The target is a DUF6915 domain-containing protein from Solidesulfovibrio, or possibly a single domain of that protein. The site combines its N-terminus, short stretches of helix and several loops.

Target sequence: MASFEQHCQETQNILGKRYEAVHKWLDEFFLVPPYGTRHRRLRHHEAGIREVERLFGLEAAKAARIHILMDLRMEGWRDGDPFPCDEAHFVDLGLW

The binder is a nanobody, and both chains are numbered sequentially, with no antibody numbering scheme.

Starting design: QVQLVESGGGSVQAGGSLRLSCAASGNTSEIDMMGWFRQAPGKEREGVAALFPADGFTYYADSVKGRFTVSLDNAKNTVYLQMNSLKPEDTALYYCAADLEGGRGRRGGGLGFDYWGQGTQVTVSA

Folding the sequences together gives this model.
């Protein structure tokens, strides 16, 4: 996974803002028991992006998608691979 | 291949300090995250701290924030965990772990890390 600063820098480059609150919300459960580094199944999916839109607005939802794609690509995800829809789908794809 | 060797564990009274070391060897240039984990008897292994070598960013579990500091010596490929103001609740077997970039099929053993050390015991007495 990418660090908080790496995510902020990427959304700064692409969208012109750091979106720190979005990145903190997406990674809120990192290292939190029982999840540890397996926290992404909780928020790193389409349902999580919709929640970011609800909480922070439409432009923030774009930052959330950028964040999740960066993490997926670092784990080997490529264009054409299925994007996770929700927590169950995330787990089913073996992305956890 | 990466090998991780922890050291620095021991016994200390509550309020004391210890410094753990994790020496990494092998193909260390591919490491994108290093972490410290701990497991107390009868409990699940939990994350303590993580460090990202590329930018030096760190994460801490809430239970250790302000007391523990993770750091990296790039020249020695060694990660440290400075543990201050130790409590009996910190008693556990402490593991170093490393995650390599770029491999879906390389995720071993859970918690998202590819390589693990054998652990070093920390015991904090009241």

All structures and binding outcomes here are computed, and none has been tested experimentally.

At the outset, the binder's CDR1 and CDR2 cover the target's N-terminal residues and Phe30, while CDR3 reaches Thr37 and the region from Met74 to Asp81. Each step mutates the working design, the best so far, and is judged against it.

Step 1 introduces F52L and Y59K in CDR2 and G103V in CDR3, and predicted affinity falls. The binder's Phe52 ordinarily rests on target residues Met1 to Ser3, while its Tyr59 lies against Phe30 and hydrogen-bonds to the Phe4 backbone. Gly103 hardly meets the target. Removing two aromatic rings may cost packing, but the variant has no reliable pose to confirm this.

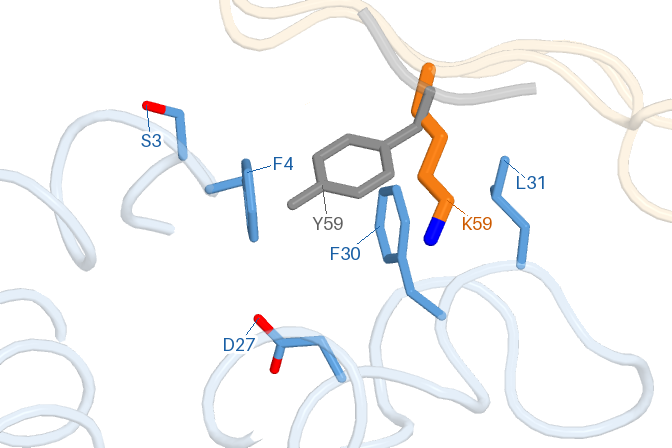
Y59K beside the target's Phe4 and Phe30, with the old side chain gray, the new one orange and target residues blue. Here and below, any dashes link polar atoms that lie close in one sampled model; a bond that most other predictions lack is treated as absent in the text.

With D99N, L111I and G112P in CDR3, computed binding goes down in step 2. Asn99 removes a negative charge near the target's Glu75, which looks helpful on paper. However, a branched isoleucine and a rigid proline could distort the backbone where Leu111 hydrogen-bonds to the target's Thr37. No dependable pose emerges, so the cause stays open.

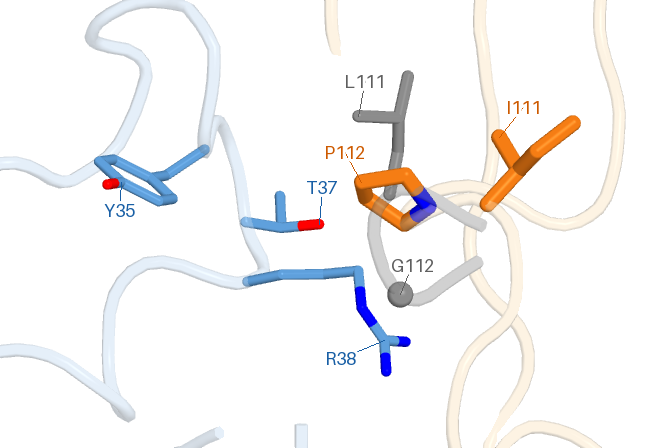
G112P and L111I near the target's Tyr35, Thr37 and Arg38.

Step 3 tests G102A alone, and predicted affinity holds about steady. This CDR3 position loses its backbone hydrogen bond to the target's Met74, and the binder's Arg104 leaves Trp77. Framework Glu46 gains packing against the target's Pro33, perhaps compensating. The working design keeps glycine.

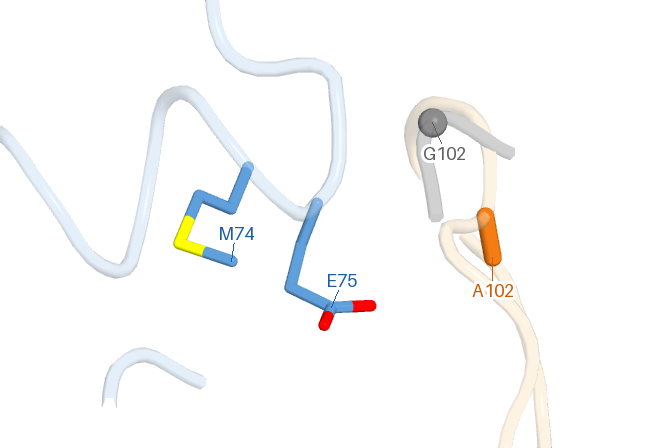
G102A beside the target's Met74 and Glu75.

In step 4, D32N in CDR1 makes predicted affinity rise. Aspartate only grazes the target's Met1 and Met74, whereas asparagine hydrogen-bonds to the Met1 backbone and packs against Met74. A neutral amide can donate hydrogen bonds and is easier to bury than a charge, which probably explains the gain. Asn32 joins the working design.

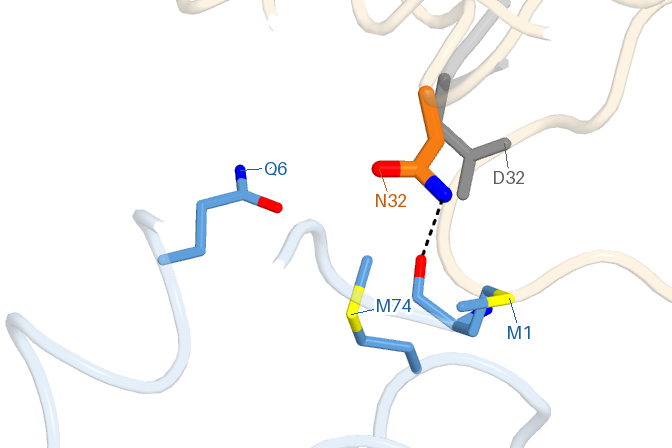
D32N among the target's Met1, Gln6 and Met74.

Step 5 combines F52M, G103L and L111M, and computed binding goes down sharply. All the new side chains are hydrophobic, yet the complex cannot be modelled with confidence. Flexible methionine may replace Phe52's flat ring poorly against the target's N-terminus, though either CDR3 mutation could also be responsible.

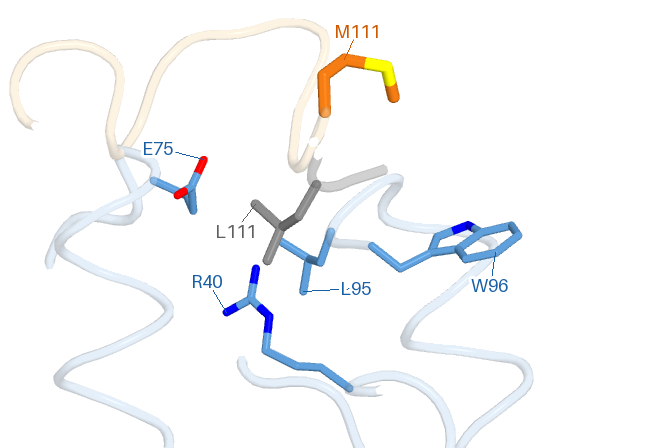
L111M laid onto the earlier pose, near the target's Arg40, Leu95 and Trp96.

R106K, G109D and G110P reshape CDR3 in step 6, and computed binding goes up. Lys106 and Pro110 touch the target only lightly, but the Asp109 backbone now hydrogen-bonds to its Arg38. The binder's Leu111 also pairs backbones with Thr37, and Glu46 packs against Pro33. Replacing two glycines may steady the loop in a useful shape. All three mutations are kept, with their individual contributions unknown.

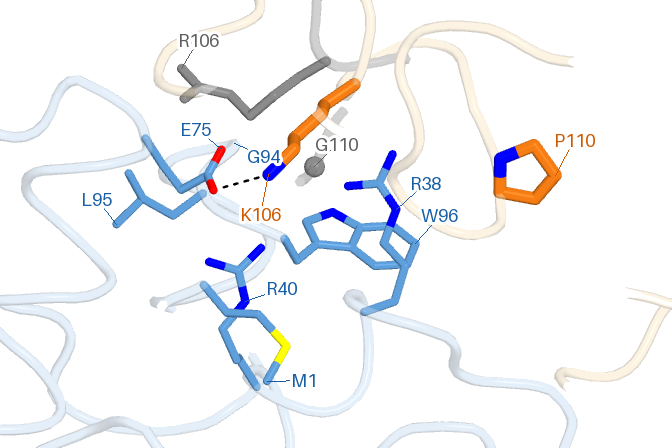
R106K and G110P with the target's Arg38, Glu75 and Trp96.

Predicted affinity falls in step 7 with D99L, G102N and R107D. Leu99 removes the like-charge pairing with the target's Glu75 but finds little to pack against. Asn102 preserves the backbone bond to Met74, while Asp107 loses arginine's light contact with Arg38. Elsewhere, the binder's Arg104 gains a backbone bond to Arg38 and its Glu101 stops packing on Met74. These mixed changes point to no single cause.

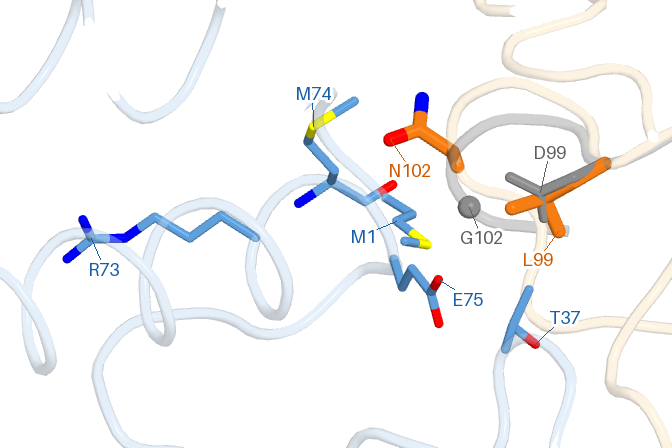
G102N and D99L near the target's Thr37, Met74 and Glu75.

Step 8 makes N32Q, D55Y and F57L, and predicted affinity falls steeply. The binder's Asn32 and Asp55 normally hydrogen-bond to Met1 and Ser3, and its Phe57 covers Ser3 and Phe4. Lengthening both polar groups while removing the ring plausibly spoils this close fit, although the variant's position is too uncertain to tell.

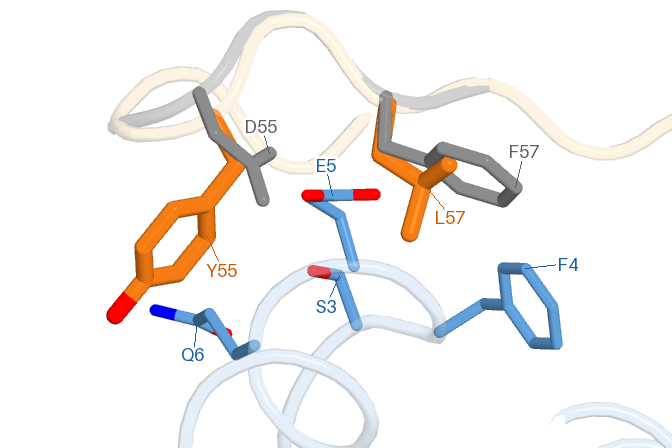
F57L and D55Y laid onto the earlier pose, beside the target's Ser3 to Gln6.

Step 9 pairs A50N with D55P in CDR2, and computed binding drops a long way. Asparagine puts a larger, polar group where Ala50 meets the target's Phe30, and proline lacks the carboxylate available to bond with Ser3. Either could hurt, and no trustworthy pose separates them.

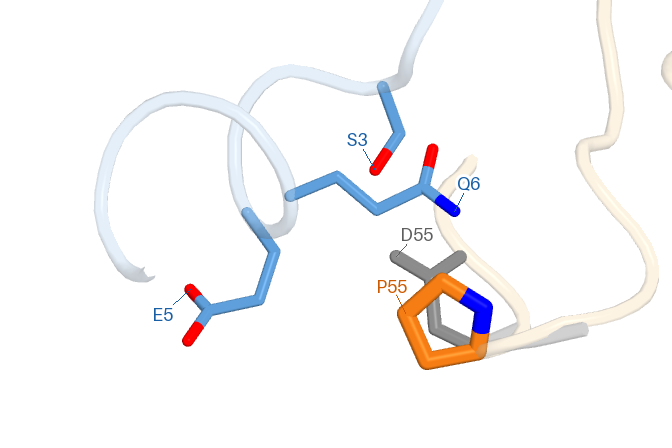
D55P laid onto the earlier pose, near the target's Ser3, Glu5 and Gln6.

With F57Y and E101P in step 10, predicted affinity rises. Tyr57 retains the aromatic packing on the target's Ser3 and Phe4, while Pro101 has less contact with Met74 than glutamate had. The contacts do not explain the gain, though proline may stiffen CDR3. Both mutations carry forward.

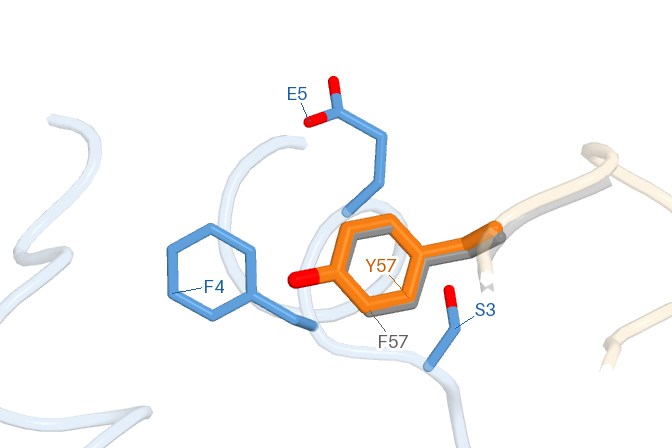
F57Y against the target's Ser3, Phe4 and Glu5.

Step 11 makes only R104S, which leaves computed binding essentially unchanged. The binder's arginine forms a salt bridge with Asp81, hydrogen-bonds to the Gly76 backbone and packs on Leu95, while serine has no lasting contact. Those interactions apparently add little, perhaps because water competes for the polar partners. The working design retains Arg104.

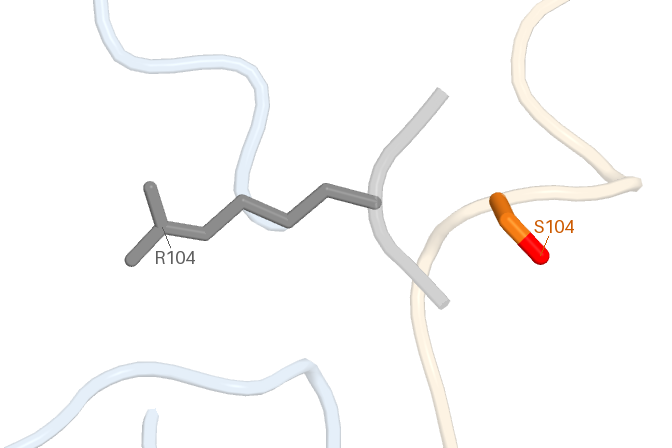
R104S with the old binder laid onto the new pose and no target residue close enough to draw.

N32S, F52N and D55E send predicted affinity sharply down in step 12. Serine shortens the binder's reach toward Met1, asparagine removes the ring covering Met1 to Ser3, and glutamate lengthens Ser3's hydrogen-bond partner. The pose becomes unreliable, consistent with this patch needing precise side-chain geometry.

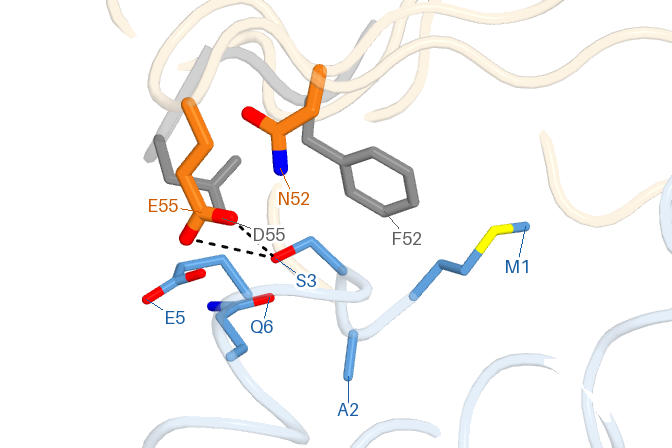
F52N and D55E beside the target's Met1, Ala2 and Ser3.

Step 13 brings M33I in CDR1 with G105R and G108D in CDR3, and computed binding goes up. Ile33 packs on the target's Met1 and Phe30 just as methionine does. Arg105 makes no stable contact, and Asp108 only brushes the target's Arg38. Reduced flexibility might help, but the contacts reveal no clear reason. All three enter the working design.

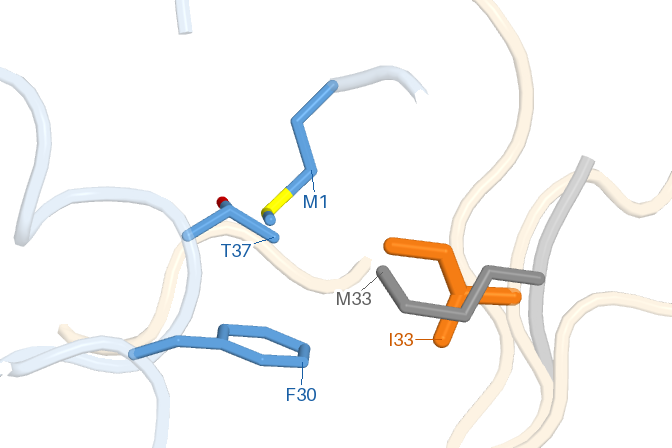
M33I among the target's Met1, Phe30 and Thr37.

For N32G, P110S and F113Y in step 14, predicted affinity falls heavily. Ser110 gains hydrogen bonds to the target's Pro34, Gly36 and Arg38 and packs on Tyr35, while the binder's Asp99 forms a salt bridge with Arg38. However, Gly32 loses the Met1 bond, Tyr113 keeps Thr37 but leaves Phe30, and binder residues 107 and 109 lose their backbone bonds to Arg38. The new contacts seem unable to replace the old arrangement.

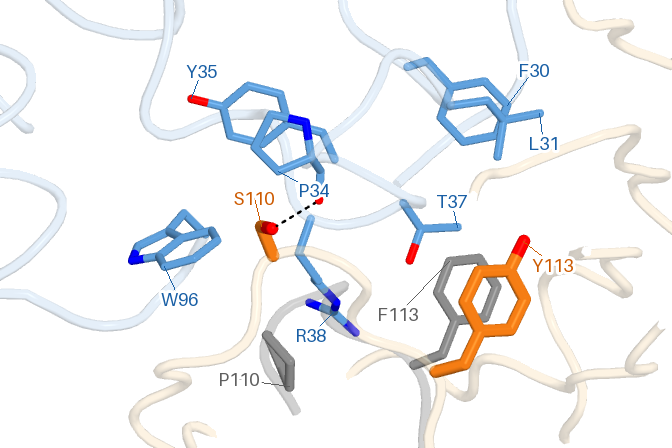
P110S and F113Y near the target's Phe30, Pro34, Tyr35, Thr37 and Arg38.

Step 15 tries D99E, L111S and G112H, and computed binding goes down markedly. Glu99 reaches the target's Thr37 and forms a salt bridge with Arg38, though it remains near Glu75. Ser111 gives up leucine's packing on Tyr35 and Gly36, and both it and His112 lose their hydrogen bonds to Thr37. The backbone bonds from binder residues 107 and 109 to Arg38 also vanish. Losing this network probably outweighs the salt bridge.

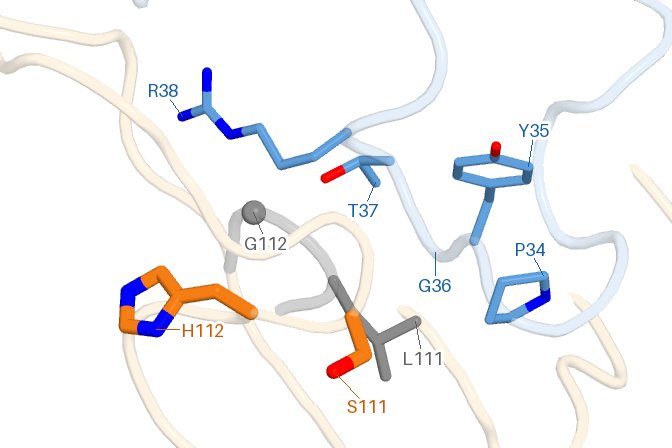
L111S and G112H along the target's Pro34 to Arg38.

In step 16, D55K and L111H cause a large fall in predicted affinity. Lysine reverses the charge facing the target's Ser3, and histidine puts a polar ring where leucine fits against Tyr35 and Gly36. Both contact patches may suffer, but no credible pose is available to check.

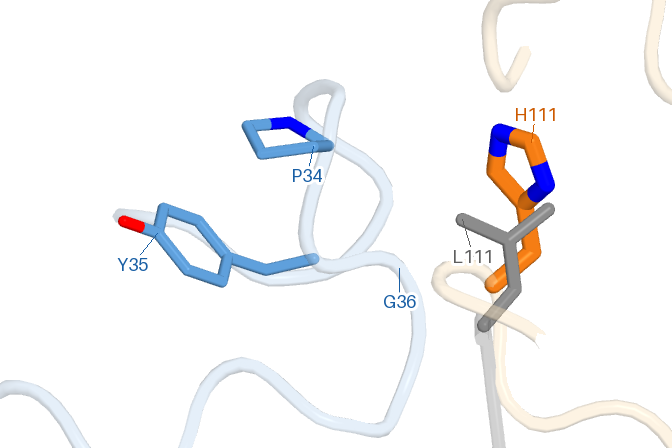
L111H beside the target's Pro34, Tyr35 and Gly36.

The best design overall is the one from step 13, carrying D32N, M33I, F57Y, E101P, G105R, R106K, G108D, G109D and G110P. Its interface is confidently modelled, and its predicted affinity is far above the starting design's.

Final design: QVQLVESGGGSVQAGGSLRLSCAASGNTSEINIMGWFRQAPGKEREGVAALFPADGYTYYADSVKGRFTVSLDNAKNTVYLQMNSLKPEDTALYYCAADLPGGRRKRDDPLGFDYWGQGTQVTVSA

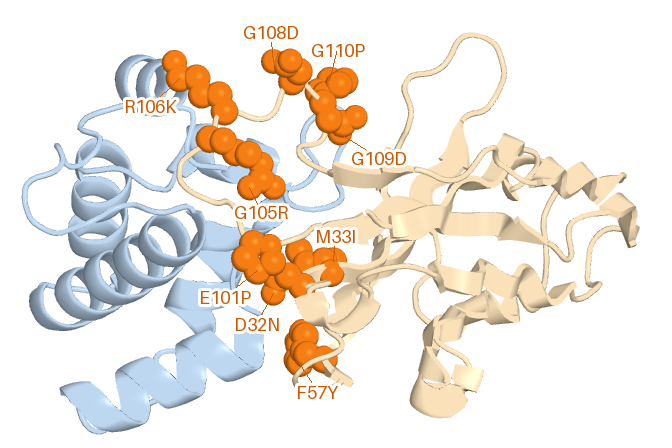
The final complex, with the target pale blue, the binder pale orange and side chains that differ from the start as orange spheres.

Against the target's N-terminus and Phe30, the predictions favor short hydrogen-bonding side chains alongside nonpolar packing. On the binder, that means asparagine at 32, the only gain isolated by a single mutation, and aspartate at 55. It also means aromatic rings at 52, 57, 59 and 113, a hydrophobic residue such as isoleucine at 33, and small alanine at 50.

Along the target's Tyr35 to Arg38, they favor a CDR3 that preserves its backbone hydrogen bonds, with Leu111, Gly112 and fewer glycines earlier in the loop. The binder's Arg104 salt bridge appears dispensable, and no variant replacing Asp99 comes out ahead, despite its like-charged neighbor. Most of these preferences are inferred from grouped mutations, but they argue against removing the CDR2 rings, replacing Asn32, Asp55 or Leu111, or trading the backbone network for a new salt bridge.